# Mutating a nanobody against protein spackle

The target is protein spackle: MKKFIFATIFALASCAAQPAMAGYDKDLCEWSMTADQTEVETQIEADIMNIVKRDRPEMKAEVQKQLKSGGVMQYNYVLYCDKNFNNKNIIAEVVGE

The starting nanobody, numbered sequentially along its chain: QVQLVESGGGLVQAGASLRLSCAASGSTSSIEILAMGWYRQAPGKQRELVAAIMTDDGSTNYADSVKGRFTISRDRAKNMVYLQMNSLKPEDTAVYYCNFRYIEGRRFEESWGQGTQVTVSS

Co-folded model of the target and the binder:
């Protein structure tokens, strides 16, 4: 159900301003730390790119480049487990601002 | 980074049991371990989750193919993680890798062991 909700939100929101899917949630944090690595990496990239689309769409190519070279698992904790991290800051974390 | 050492693999008959162990080598006093887990990779396949455990509340996640047969546990004092594998099947044949996910110096890090071979003959 949680995975379906995420996929449905991404698919259905393509024509409107999309809400950020990342942020602290105890169940999501546990899932991100304990689930299949490929599934977690796919979700991390999707959530980062969704925030890019919402906030700084001109940065799409640069963010994709950094994620390809550096991987995505390093953002697991800040996206889903860190109660104090504002996910608006994720683009700066990825590109080193 | 934390170095991890797996042990307990081997060649066994279908229906047998094995217990895998994983220990962190070196000092762990400067890290906060968030999750520990076991992953496996059979030839020609991607590495997949077997079982994982959260260190804060002991919540577990198991692959469907191992539920009811495998049990993950840990030793809180020694930062060790174990996998009890019962009722082994030939499809459980793989290299089994230990993984720790942790915070070190305010950075999220993960470490992988070198792997231990488990072979289950029919």
């Amino acid at each position: 159900m949680k995975k379906f909700i995420f996929a449905t939100i991404f698919a259905l929101a393509s024509c409107a301003a999309q809400p950020a899917m990342a942020g602290y949630d105890k169940d999501l944090c546990e899932w991100s730390m304990t689930a299949d690595q490929t599934e977690v990496e796919t979700q991390i990239e999707a959530d980062i790119m969704n925030i890019v689309k919402r906030d700084r769409p001109e940065m799409k190519a640069e963010v994709q480049k950094q994620l390809k070279s550096g991987g995505v698992m390093q953002y697991n904790y800040v996206l889903y487990c860190d109660k104090n991290f504002n996910n608006k800051n994720i683009i700066a974390e990825v590109v080193g601002e | 980074q934390v170095q991890l050492v797996e042990s307990g693999g081997g060649l066994v008959q279908a229906g047998a049991s094995l217990r895998l162990s994983c220990a962190a080598s070196g000092s762990t006093s400067s890290i906060e371990i968030l999750a520990m887990g076991w992953y496996r990779q059979a030839p020609g396949k991607q590495r997949e989750l077997v079982a994982a455990i959260m260190t804060d509340d002991g919540s577990t996640n198991y692959a469907d193919s191992v539920k009811g047969r495998f049990t993950i546990s840990r030793d809180r004092a020694k930062n060790m993680v174990y996998l009890q594998m019962n009722s082994l099947k030939p499809e459980d044949t793989a290299v089994y890798y230990c993984n720790f996910r942790y915070i070190e110096g305010r950075r999220f890090e993960e470490s992988w062991g070198q792997g231990t071979q488990v072979t289950v003959s029919s």

All structures and binding outcomes here are computed predictions, and none has been measured in an experiment.

## 1. Met54Leu

Met54, in the binder's CDR2, rests against Glu30, Met33 and Thr34 on a target helix. What happens when leucine takes its place?

Result: The variant is a poorer predicted binder than the starting design, which is retained. No reliable binding pose emerges. Leucine is similarly hydrophobic but branched, so it may follow the helix surface less well than flexible methionine.

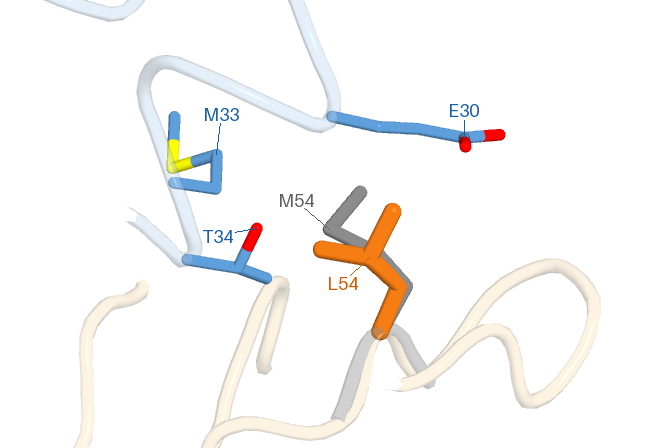
Met54Leu is overlaid on the earlier design's pose, with the old side chain gray, the new one orange and target Glu30, Met33 and Thr34 blue. In every panel, a dashed line is a polar contact in that particular model; the discussion ignores those that don't recur across predictions.

## 2. Glu110Gln

The binder's Glu110, in CDR3, only grazes target Gln37 and Met73. How does its neutral counterpart, glutamine, fare?

Result: The mutation is predicted to improve binding and is carried forward in the best design so far. Gln110 grazes the same residues, so contacts do not explain the gain. Losing a negative charge may help beside a stretch of target that includes acidic Asp36.

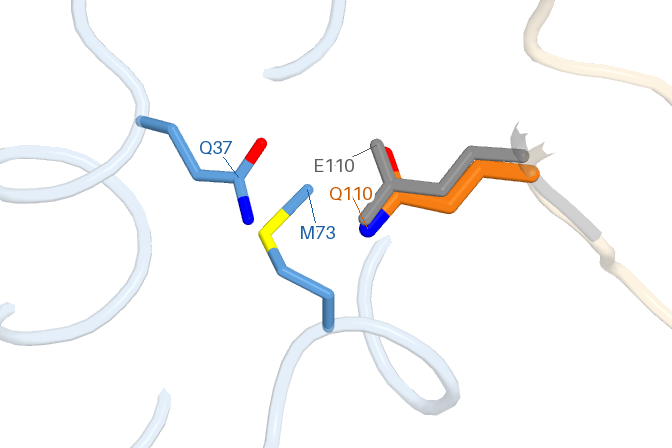
Glu110Gln is shown with target Gln37 and Met73.

## 3. Met54Phe

Binder Met54 lies across target Glu30, Met33 and Thr34. What does an aromatic ring do in this spot?

Result: This variant is expected to be a much weaker binder than the best design so far and is dropped. It cannot be placed on the target with confidence. A broad, rigid ring probably fits badly where methionine's slender chain lies against the helix.

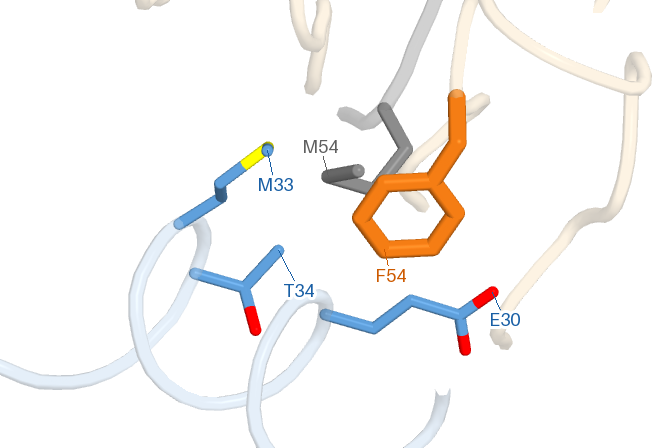
Met54Phe is shown with target Glu30, Met33 and Thr34.

## 4. Ala35Trp

In the binder's CDR1, the methyl group of Ala35 touches target Met33. What follows from exchanging it for tryptophan?

Result: The predicted effect is strongly negative, so alanine stays. The arrangement of the complex becomes uncertain. Alanine's small size likely leaves room for target Met33, and an indole ring would compete for that space.

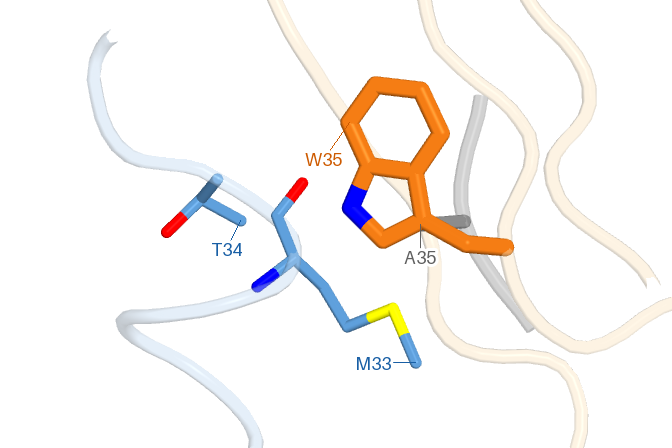
Binder mutation Ala35Trp appears beside target Met33 and Thr34.

## 5. Asn61His

Asn61, in the binder's CDR2, sits against target Thr34 and hydrogen-bonds to its backbone. How does histidine, another polar residue, compare?

Result: Histidine is predicted to impair binding severely and is not kept. No dependable pose is found. Although imidazole can form hydrogen bonds, it is bulkier than an amide and may not line up with the target backbone.

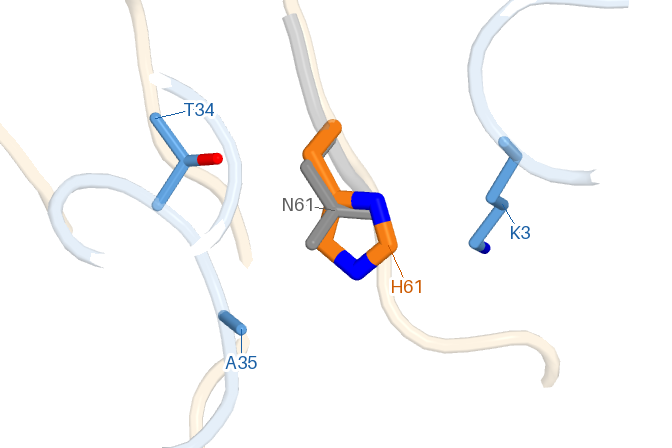
Asn61His is overlaid on the earlier design's pose, near target Lys3, Thr34 and Ala35.

## 6. Leu34Trp

The binder's Leu34, in CDR1, meets a hydrophobic patch formed by target Met33 and Tyr77. What is the effect of tryptophan here?

Result: The variant is a far poorer predicted binder and is set aside. Its position on the target is unresolved. Leucine may already fill the available space, leaving tryptophan's extra surface nowhere to go.

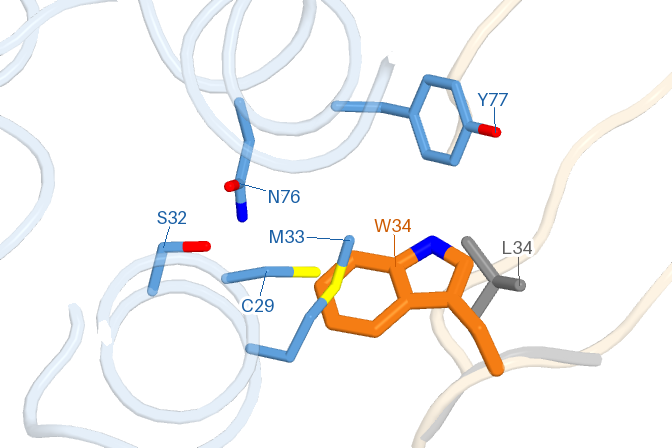
Leu34Trp is overlaid on the earlier design's pose, among target residues including Met33, Asn76 and Tyr77.

## 7. Ile53Ser

Ile53, in the binder's CDR2, makes only glancing contact with target Thr34. What changes with a small, polar serine?

Result: Predicted binding is essentially unchanged, and the best design so far keeps isoleucine. Ser53 is just as marginal a neighbour of target Thr34, which suggests that this side chain contributes little to the interface.

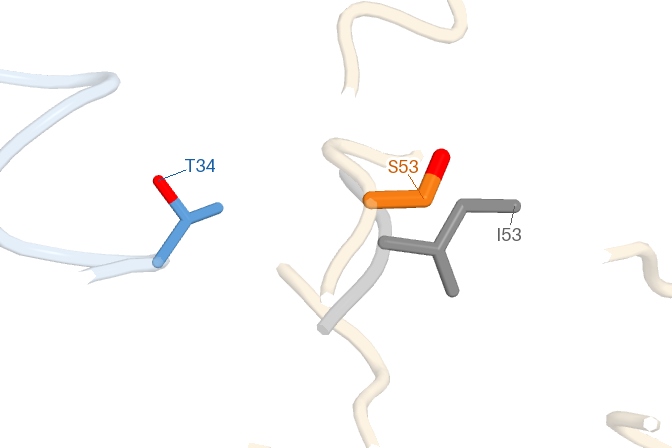
Ile53Ser is shown with target Thr34.

## 8. Asn61Thr

Binder Asn61 contacts target Thr34 and forms a hydrogen bond with its backbone. How does threonine, with its hydroxyl group, perform?

Result: A much weaker binder is expected, so asparagine remains. The prediction settles on no trustworthy complex. Threonine branches close to the main chain, and its hydroxyl probably cannot reach as far as the amide does.

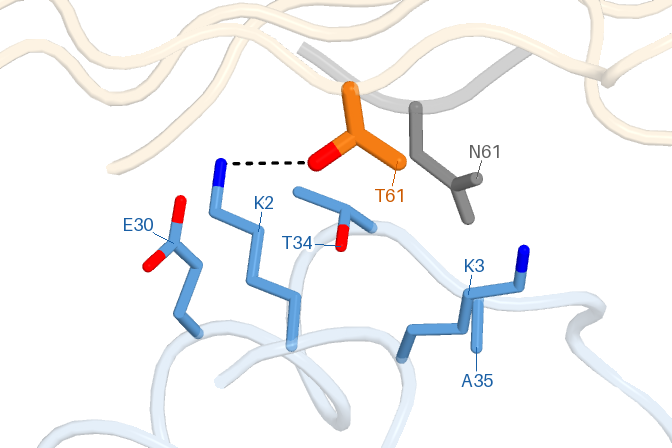
Asn61Thr appears with target residues including Glu30, Thr34 and Ala35.

## 9. Ser59His

Ser59, in the binder's CDR2, hydrogen-bonds to target Glu30 in the starting design but only brushes it in the best design so far. What does histidine do here?

Result: The variant is a far better predicted binder, and Ser59His joins Glu110Gln in the best design so far. His59 packs against target Glu30. Elsewhere, target Gln37 gains a hydrogen bond from binder Gln110, plus packing and a backbone hydrogen bond with the binder's framework residue Tyr39. The larger ring may fill a gap and seat the nanobody better across the site.

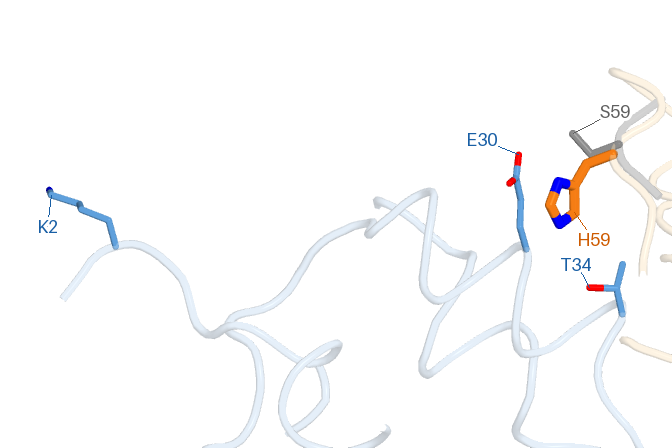
Ser59His is shown with target Lys2, Glu30 and Thr34.

## 10. Leu34Tyr

Binder Leu34 lies against target Met33 and Tyr77. How does a tyrosine fare next to these two?

Result: The mutation is predicted to impair binding greatly and is discarded. No convincing pose results. Together with the tryptophan variant, this suggests that the space suits a compact aliphatic side chain better than a large aromatic one.

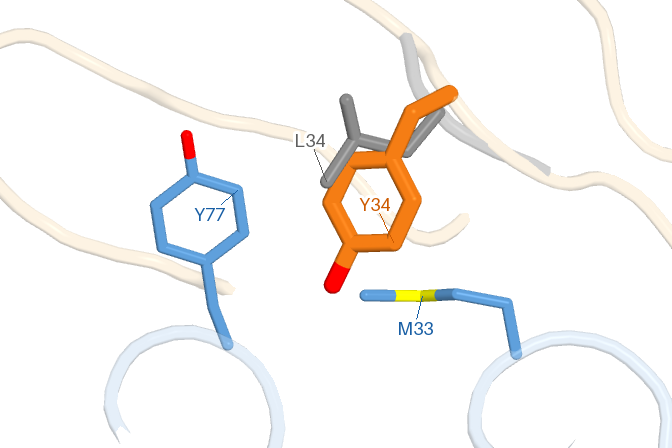
Leu34Tyr is overlaid on the earlier design's pose, beside target Met33 and Tyr77.

## 11. Phe108Met

Phe108, in the binder's CDR3, nestles among target Met33, Met73, Gln74, Asn76 and Tyr77. What happens when flexible methionine replaces the ring?

Result: The predicted effect is large and negative, and phenylalanine is retained. Met108 keeps the other partners but loses target Met33, and a hydrogen bond between binder Arg101 and target Gln37 also disappears. The ring probably bridges the two helical segments of the site in a way that a narrow chain cannot.

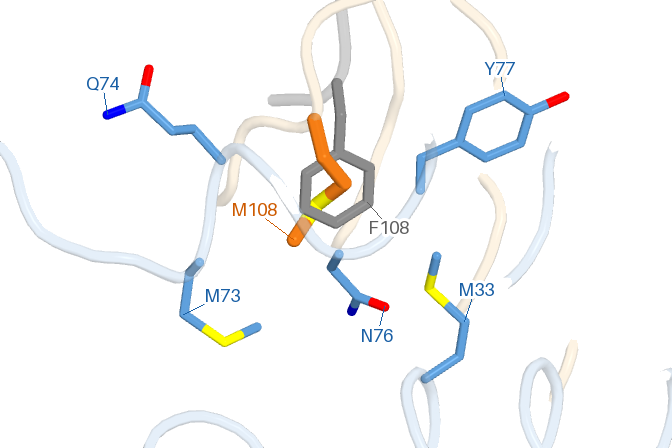
Phe108Met is shown with target Met33, Met73, Gln74, Asn76 and Tyr77.

## 12. Ile103Tyr

The binder's Ile103, in CDR3, leans on target Tyr77. What comes of pairing that ring with another tyrosine?

Result: This variant is expected to be a weaker binder, so isoleucine stays. Tyr103 still contacts target Tyr77, but binder Arg101 loses its hydrogen bond to target Gln37. The added bulk may nudge CDR3 out of its preferred position.

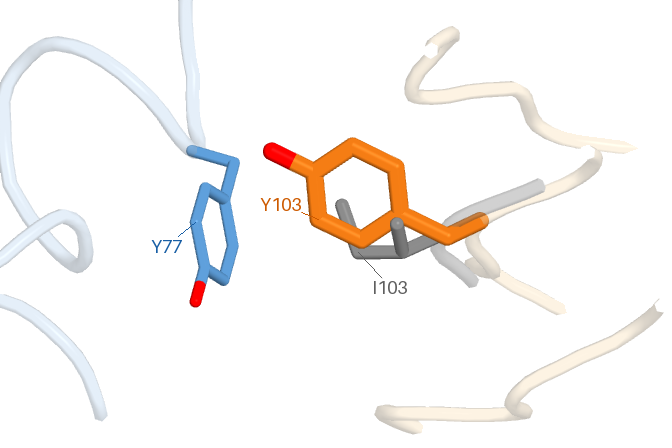
Ile103Tyr appears beside target Tyr77.

## 13. Met54Arg

Binder Met54 touches the target's acidic Glu30 as well as its Met33 and Thr34. How does a long, positively charged arginine do?

Result: Arginine makes a much poorer predicted binder and is rejected. The pose is too uncertain to show any salt bridge. The cost of burying a charge near target Met33 may outweigh the attraction to Glu30, and, like leucine and phenylalanine, arginine lacks methionine's slim shape at its tip.

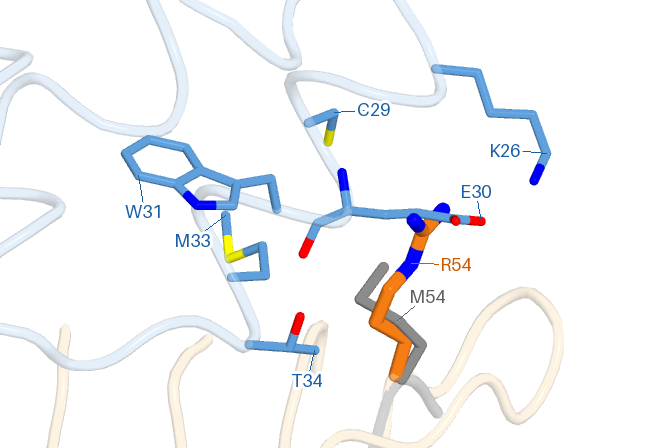
Met54Arg is overlaid on the earlier design's pose, among target residues including Lys26, Glu30, Met33 and Thr34.

## 14. Ala35Val

The binder's Ala35 abuts target Met33. What is the effect of a modest enlargement to valine?

Result: Valine is predicted to impair binding sharply and is not adopted. The nanobody has no well-defined placement on the target. Even two extra methyl groups seem to be too much, pointing to a tight fit around target Met33.

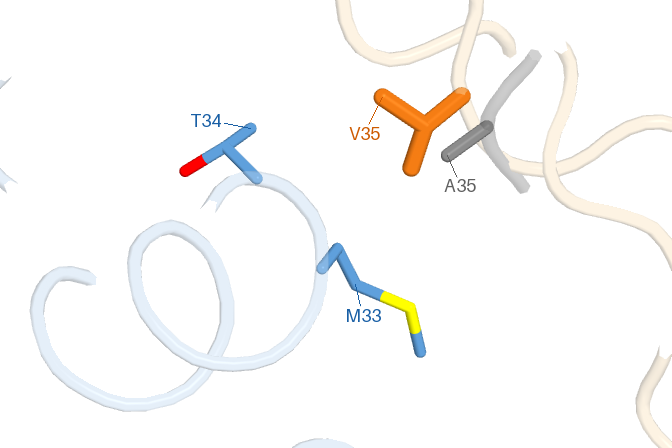
Binder mutation Ala35Val is shown with target Met33 and Thr34.

## 15. Asn61Val

Binder Asn61 offers target Thr34 both packing and a backbone hydrogen bond. How does nonpolar valine compare?

Result: The variant is expected to be a far weaker binder and is dropped. No credible binding arrangement appears. Valine's side chain cannot hydrogen-bond, and since polar histidine and threonine also fare badly, the site probably depends on the particular geometry of asparagine's amide.

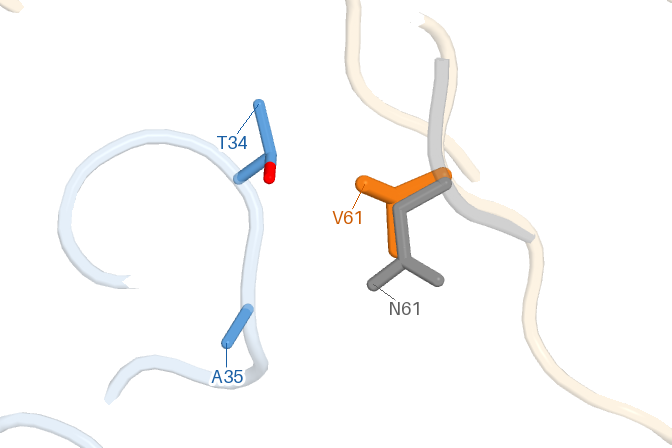
Asn61Val is overlaid on the earlier design's pose, near target Thr34 and Ala35.

## 16. Gln110Glu

In the best design so far, binder Gln110 hydrogen-bonds to target Gln37. What happens if the original glutamate returns, now that the binder carries His59?

Result: The predicted effect is negative, so glutamine is kept. Glu110 merely skims target Gln37 and Met73, and binder Arg101 also loses its hydrogen bond to Gln37. A neutral amide thus appears to suit this position with either serine or histidine at binder position 59.

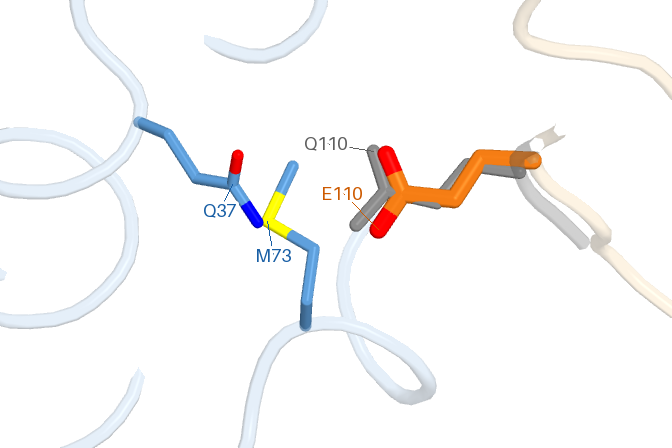
Gln110Glu is shown with target Gln37 and Met73.

## 17. Ala35Asp

Binder Ala35 presents a methyl group to target Met33. What does a short, charged aspartate do there?

Result: The variant is a far poorer predicted binder, and alanine again remains. Its pose cannot be determined with confidence. Like valine and tryptophan, aspartate probably crowds target Met33, and it would also put a charge against a nonpolar side chain.

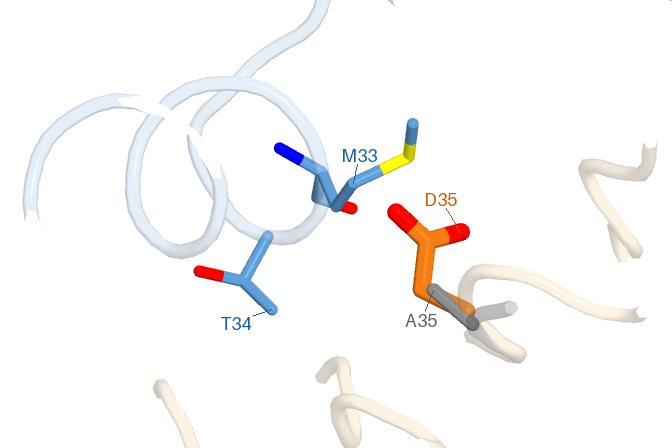
Binder mutation Ala35Asp is overlaid on the earlier design's pose, beside target Met33 and Thr34.

## 18. Asp57Trp

Asp57, in the binder's CDR2, forms a salt bridge with target Lys26 but also sits near the like charge of target Glu30. How does tryptophan fare between them?

Result: The predicted effect is about neutral, and the mutation is not carried forward. Trp57 lies against target Lys26 and Glu30, while target Thr34 gains contact with binder His59 and loses it with binder Met54. New packing and relief from repulsion may roughly offset the lost salt bridge.

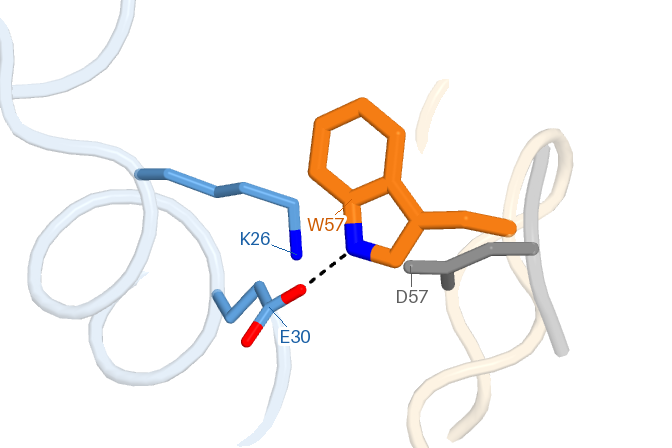
Asp57Trp is shown with target Lys26 and Glu30.

## The final design and what the target wants

The best design overall is Ser59His/Glu110Gln. It is a far better predicted binder than the starting nanobody, although its interface is modelled with only moderate confidence.

Its sequence is: QVQLVESGGGLVQAGASLRLSCAASGSTSSIEILAMGWYRQAPGKQRELVAAIMTDDGHTNYADSVKGRFTISRDRAKNMVYLQMNSLKPEDTAVYYCNFRYIEGRRFEQSWGQGTQVTVSS

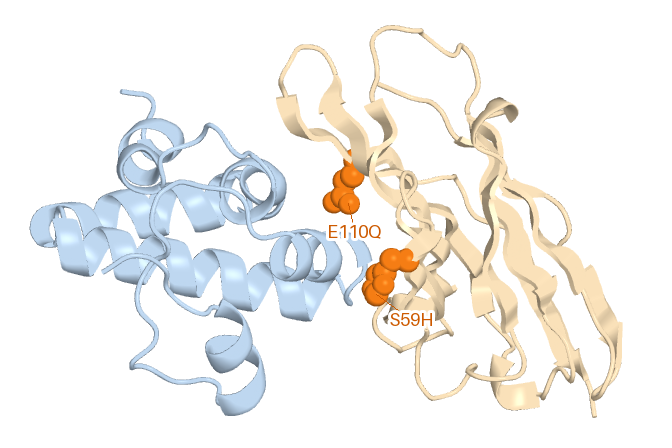
The whole final complex is shown with the target pale blue, the binder pale orange and the side chains changed by Ser59His/Glu110Gln as orange spheres.

The predictions favor a close hydrophobic fit around target Met33 and Tyr77. On the binder, that means compact Leu34, tiny Ala35, slender Met54, aliphatic Ile103 and an aromatic Phe108 spanning both helical segments.

Around this core, they favor binder Asn61 for its hydrogen bond to the backbone of target Thr34, and histidine over serine at binder position 59, against target Glu30. Target Gln37 is held by hydrogen bonds from binder Tyr39, Arg101 and Gln110, with a neutral amide preferred to an acid at 110. Binder positions 53 and 57 each tolerate the one substitution tried.

The predictions argue against enlarging binder Ala35, placing large aromatic side chains at binder positions 34 or 103, and removing the ring at 108. They also discourage replacing binder Met54 or Asn61, where even chemically similar residues are expected to weaken binding.